# Tuning a minibinder against FabZ from Nitrobacter winogradskyi

The starting design was a 71-residue minibinder that laid two helices and a pair of strands against its target, the 3-hydroxyacyl-[acyl-carrier-protein] dehydratase FabZ.

Target: MESPVRFEHVDIATILKTLPHRYPFLLIDRVLNIRADHSGIGVKNVTFNEPAFQGHFPERPVYPGVLMIEGMAQTAGVIGIMSVEGTEKPRAVYFLTIDKCKFRKPVMPGDIVEYHMRSIGRRKTMWWFHGDAKVNGTIVAEADVGAMLTD

Starting design: SIDEDLFEMIDFKYLIAKAPKKKDKDGFPVPTEEAAKELIKIGKEFKKKVSTEYFKNIGEGYIKVYKSLLN

The two are predicted to dock like this:
């Protein structure tokens, strides 16, 4: 059975205190409905005024798929760190593995991307998640990510 | 420039995704020992290519993580 939602809305101010990521590589705006050690939904508002669209081309700006995978990892990092009680929280998230990537539909400026992350397993500082990126309820990308949460 | 560093980071992530993997004792994917060694080299090259201290520090973090898998 799923644990209850512990945090309904983790805003950008809290994310800045949780993750070390900063411009131009902080790729989520908020995280919703965190169930500790289980799941959460990252949200990215894709806008044209982002460095990813400089040179990513020409008459048809498309948000790079790898940046969506990074957004999934940052969401997983927030879920993992926010699940930890006390002061011994990990402070950073690094990829161990990226598996089973599929990019199904393009994502463009104006889209709101939801990263639906679900824990597959955890061992010490290593966590594995399955992620679905959704726009308007339709899966546009998916991946399994393995990450190390550390200082 | 910061834009160029972003695209270097994208390339690095792509190389992580392509790196050979094995399953550990519990069935979870991890890089092979040889992939971890290669990712350390790639991380060092990434640090040389990027211009900002922000991305250089990210590269150092990755190097430490992959080194930790070899112990």
């Amino acid at each position: 059975m799923e644990s209850p939602v512990r945090f309904e809305h983790v805003d950008i101010a809290t994310i800045l205190k949780t993750l070390p990521h900063r411009y131009p590589f902080l790729l989520i705006d908020r995280v919703l409905n965190i169930r500790a050690d289980h799941s959460g939904i990252g949200v990215k508002n894709v806008t044209f005024n982002e460095p990813a669209f400089q040179g990513h081309f020409p008459e048809r700006p498309v948000y790079p798929g790898v940046l969506m995978i990074e957004g999934m990892a940052q969401t997983a990092g927030v879920i993992g760190i926010m699940s930890v009680e006390g002061t011994e929280k990990p402070r950073a998230v690094y990829f161990l593995t990226i598996d089973k990537c599929k990019f199904r539909k393009p994502v463009m400026p104006g889209d709101i991307v939801e990263y639906h992350m679900r824990s597959i397993g955890r061992r010490k500082t290593m966590w594995w998640f399955h992620g679905d990126a959704k726009v308007n309820g339709t899966i546009v990308a998916e991946a399994d990510v393995g990450a190390m949460l550390t200082d | 420039s910061i834009d160029e560093d972003l695209f270097e980071m994208i390339d690095f992530k792509y190389l992580i995704a392509k790196a050979p993997k094995k399953k550990d004792k519990d069935g979870f994917p991890v890089p092979t020992e040889e992939a971890a060694k290669e990712l350390i080299k790639i991380g060092k090259e990434f640090k040389k290519k990027v211009s900002t201290e922000y991305f250089k520090n990210i590269g150092e973090g990755y190097i430490k993580v992959y080194k930790s898998l070899l112990n």

Binder helices 1 and 3 covered a largely hydrophobic surface around target F25, V66 and F95. The strands and their connecting loop reached target D99, R123 and W128. Every structure and every gain, loss or tie below was computed, not measured.

## The helical face and the strand edge

What K13→H with Y62→P did, basically, was leave predicted binding as it was. H13 traded the salt bridge to target E70 for a hydrogen bond. P62 gave up tyrosine's contacts with target Y94 and F95, and new contacts elsewhere may have compensated. The starting sequence remained the working design.

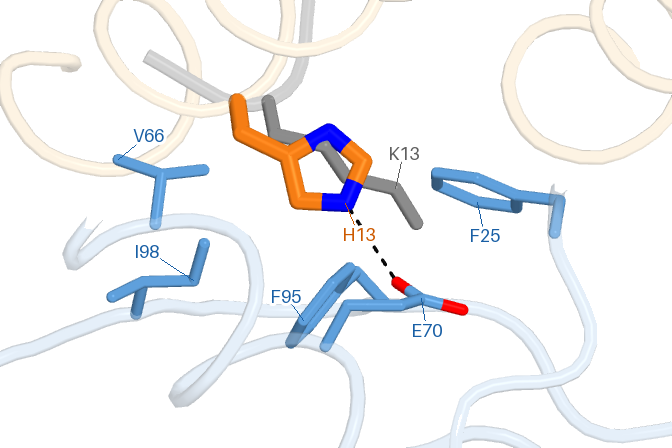
K13→H near target F25, V66, E70 and F95, with the old side chain gray, the new one orange and target residues blue. Dashes in these pictures mark polar contacts in a single prediction; the description keeps to bonds found in a majority of the models.

The D3→R, F7→N and F28→H candidate was predicted to be the stronger binder, and it became the working design. In helix 1, D3 had only rested against target Q54, whereas R3 hydrogen-bonded to the backbone of target P51 and A52. Arginine's reach toward backbone carbonyls plausibly helped, though it wasn't tested alone. N7 lost only a marginal contact, and H28 in strand 2 kept target W128 while exchanging G121 for I120.

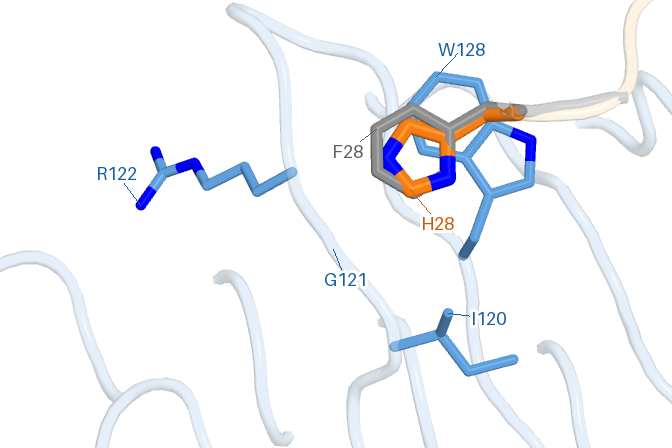
F28→H beside target I120, G121 and W128.

With I58→M, Y66→F and L69→M in helix 3, predicted affinity decreased. M58 settled against target F25, and M69 kept leucine's contact with target L96. F66 also touched L96, but without a hydroxyl it lost the hydrogen bond to the target's F95 backbone. Extra hydrophobic contact may have been a poor substitute.

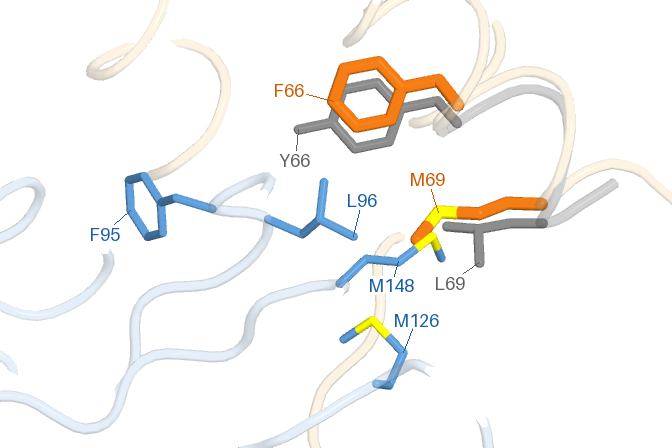
L69→M and Y66→F near target F95 and L96.

Model output for I16→A, I58→Y and Y66→R showed severely impaired binding. Alanine was too short to keep helix 1's I16 contacts with target F95 and I98, a likely cost. Y58 reached target Y94 and R66 preserved the bond to the target's F95 backbone, but binder Y54 and Y62 both lost their backbone partners.

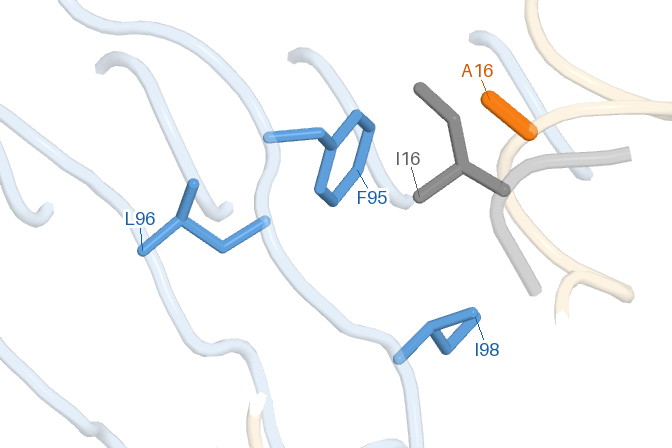
I16→A facing target F95, L96 and I98.

What K21→F, V65→P and L69→Q did was sharply reduce predicted binding. The complex couldn't be modelled reliably, so there were no new contacts to read. Chemically, F21 could not replace strand 1's salt bridge to target D99, proline risked distorting helix 3, and Q69 put a polar group where leucine had met target L96.

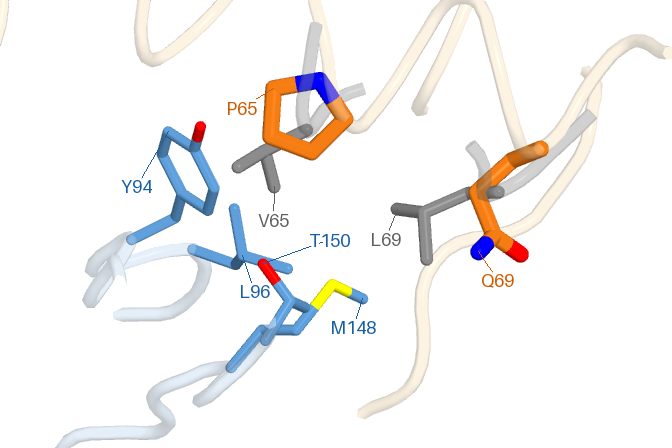
V65→P and L69→Q with target Y94, L96 and M148.

## Helix 1 and the strands around target F95

The L6→M, M9→W and K13→M candidate came out as the stronger binder in the prediction and took over as the working design. W9 spanned target F25 and F95, where methionine had reached only F25. M13 gave up the salt bridge to target E70 but added target I69, while M6 let go of F25. Together, the mutations suggested that this patch favored nonpolar coverage over a charge pair.

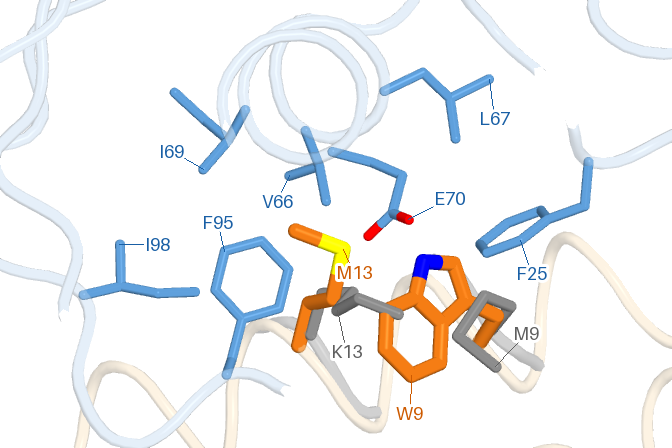
K13→M and M9→W among target F25, V66, I69, E70 and F95.

Given K21→L, P31→M and F55→Y, affinity was expected to drop. L21 still lay against target T97 and D99 but had no charge to pair with the aspartate, the clearest chemical loss. M31 and Y55 kept their predecessors' partners, target L96 and F25. Binder H28 and P29 also shed contacts, so the strands may have shifted.

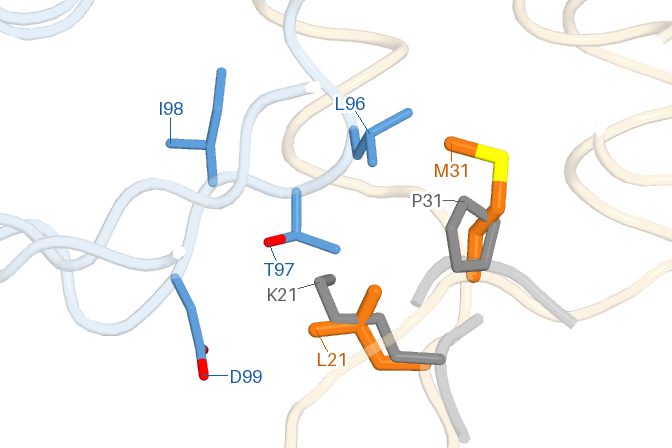
K21→L and P31→M along target L96, T97 and D99.

For R3→Q with Y62→F, the model reported impaired binding. R3 had by now been hydrogen-bonding to the target's Q54 backbone, and Q3 merely touched that residue. F62 retained the ring contacts with target Y94 and F95 but lost the bond to the F95 backbone. Either missing bond could have mattered.

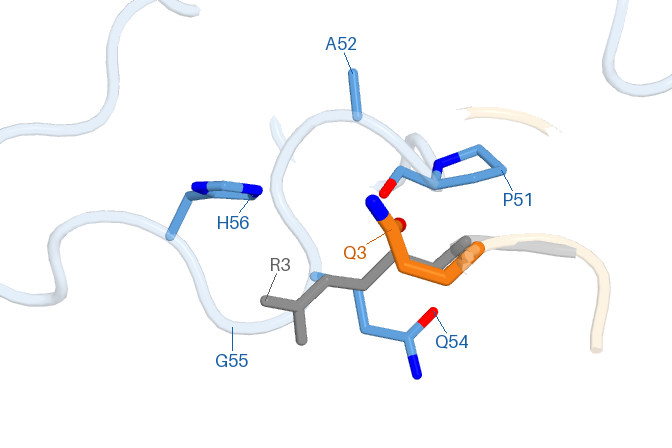
R3→Q near target P51, A52 and Q54.

## The start of helix 1 and the target loops

I2→L plus F55→Y basically left predicted binding where it was, so neither was kept. L2 stayed on target P24, exchanging P51 for Y23, and Y55 sat against target F25 as phenylalanine had. That made F55→Y a less likely cause of the earlier drop.

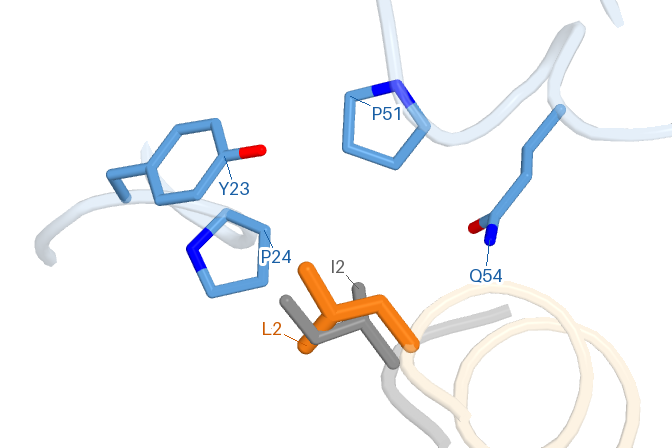
I2→L beside target Y23, P24 and P51.

The R3→K, I16→S and D26→A candidate was predicted to be a far weaker binder. K3 preserved the hydrogen bond to the target's Q54 backbone, so suspicion fell on the other mutations. Small, polar S16 left target F95 and I98 and only grazed L96, while A26 removed the binder loop's salt bridge to target R123. Binder Y66 lost its backbone partner too.

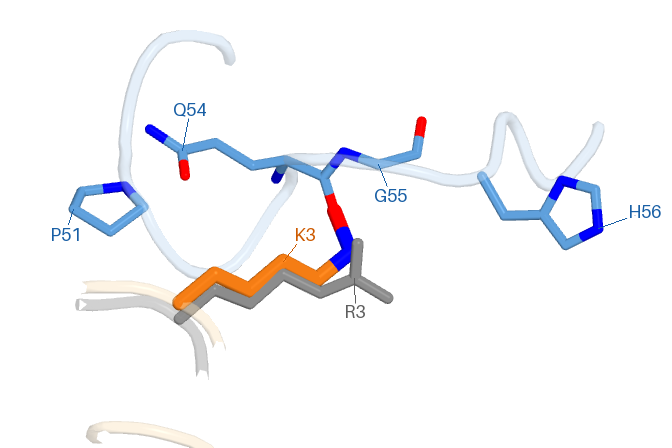
R3→K near target Q54, G55 and H56.

With R3→Y, W9→M and V65→I, predicted affinity stayed put, and the working design stood. Y3 replaced the backbone bond with one to target H56 and lay along target Q54 and G55. M9 lost target F95, while I65 kept Y94 and M148. A gain at position 3 might have offset a loss at 9, but the tie couldn't establish that.

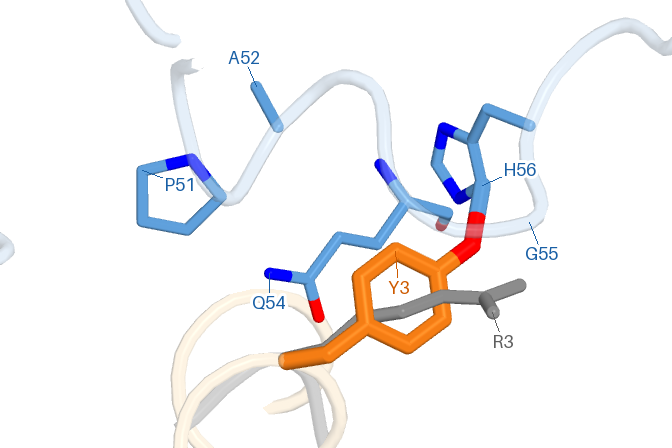
R3→Y against target Q54, G55 and H56.

Model output for I10→V and Y54→F indicated essentially unaltered binding, and both were set aside. The shorter V10 kept target V66 but lost L67. In helix 3, F54 stayed against target F25 without tyrosine's hydrogen bond to the target's R22 backbone. Evidently some backbone bonds were dispensable.

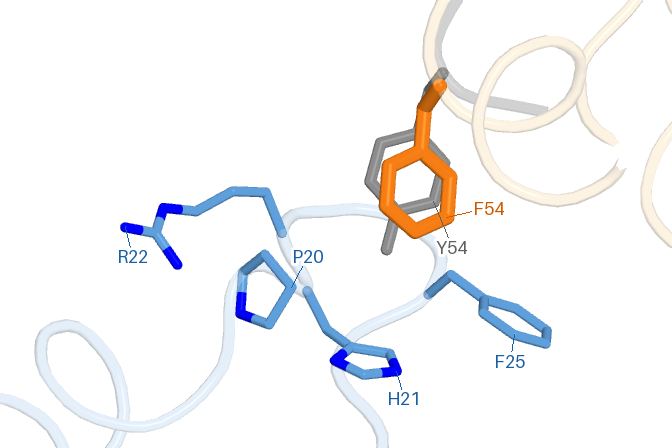
Y54→F beside target R22 and F25.

## The hydrophobic center and its borders

What M6→L with M13→V did was boost predicted binding, giving a new working design. Restoring L6 recovered target F25 at the expense of P51. V13 kept target V66 and F95 while releasing I69 and E70, and binder I10 regained target P64. Compact, branched side chains may have seated helix 1 better than flexible methionines, although neither mutation was tested alone.

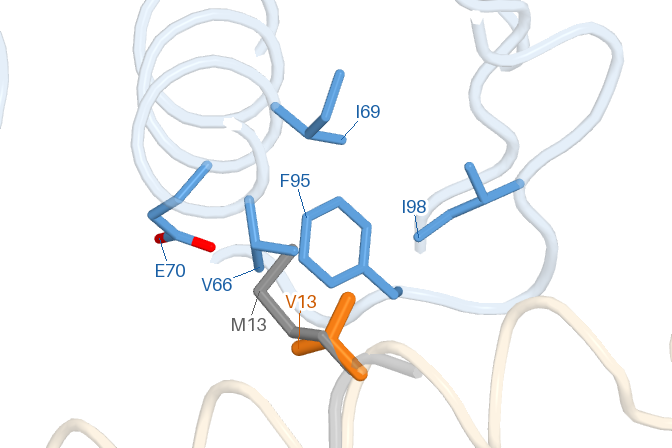
M13→V near target V66, I69, E70 and F95.

The I2→H and Y62→W candidate was the weaker binder by prediction. H2 kept target P24 but lost P51. The bulkier W62 touched target Y94 but lost F95 and its backbone bond. Since proline at 62 had been tolerated in an earlier combination, that lost bond was an incomplete explanation, and poor fit or H2 may have contributed.

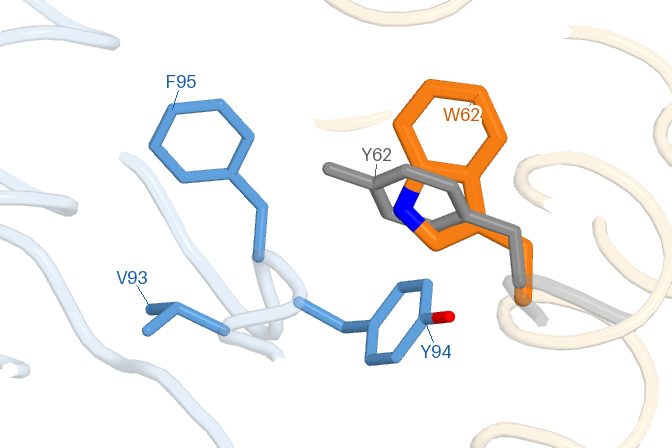
Y62→W next to target V93, Y94 and F95.

After I10→Q and P29→Q, affinity was expected to hold about steady, so neither was carried forward. Q10 kept target V66 but not P64. In strand 2, Q29 lost proline's side-chain contact with target W128 yet retained the backbone hydrogen bond to it, which may explain the tolerance.

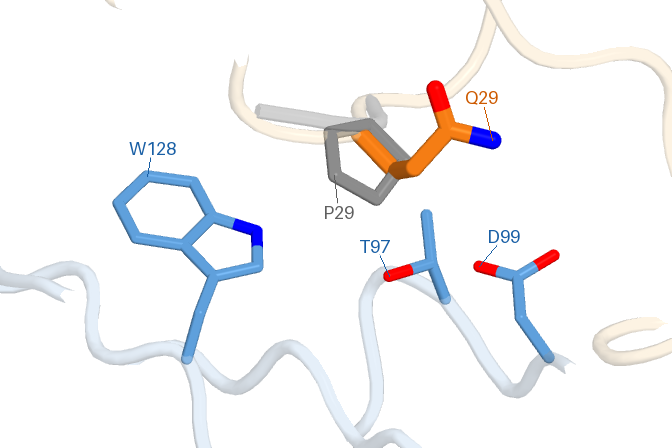
P29→Q beside target T97, D99 and W128.

For K21→H, P31→K and Y66→F, the model returned impaired binding. H21 turned the salt bridge with target D99 into a hydrogen bond. K31 bonded to the target's L96 backbone in place of proline's nonpolar contact, and F66 again lost the bond to the target's F95 backbone. Each position had changed in other unfavorable candidates, but the blame couldn't be divided.

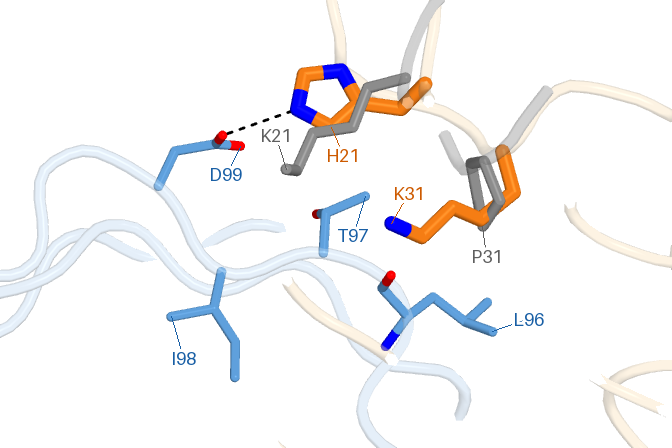
K21→H and P31→K along target L96, T97 and D99.

## What this target wants from a binder

The best design carried D3→R, F7→N, M9→W, K13→V and F28→H. It was predicted to bind far better than the start, with a confidently modelled interface.

Final design: SIREDLNEWIDFVYLIAKAPKKKDKDGHPVPTEEAAKELIKIGKEFKKKVSTEYFKNIGEGYIKVYKSLLN

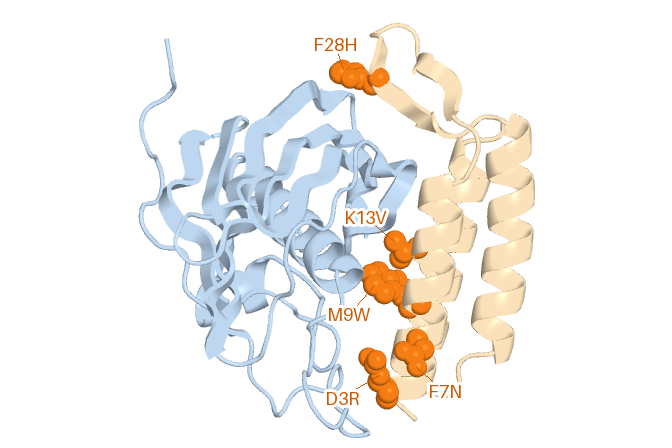
The whole final complex, with the target pale blue, the binder pale orange and side chains that differ from the start as orange spheres.

The predictions favored a nonpolar helix 1 over target F25, V66 and F95, with binder L6, W9, V13 and I16. Position 13 did not need a charge, and both candidates that shrank I16 fared very badly. At position 3, they favored a long side chain able to hydrogen-bond to the target loop around Q54, with arginine retained and tyrosine a possible alternative.

Along the strands and loop, the predictions favored keeping binder K21 opposite target D99, the acidic D24 and D26 by target R123, and P31 against target L96. In helix 3, they favored Y66 and, less consistently, Y62, both bonded to the target's F95 backbone. Binder positions 10, 29, 54 and 55 tolerated the tested substitutions in at least one combination.

The changes to avoid, on these predictions, were a small residue at 16, loss of the charge at 21 or 26, replacement of Y66 and, tentatively, proline at 65. All mutations were tested in groups, so each of these preferences remains an inference.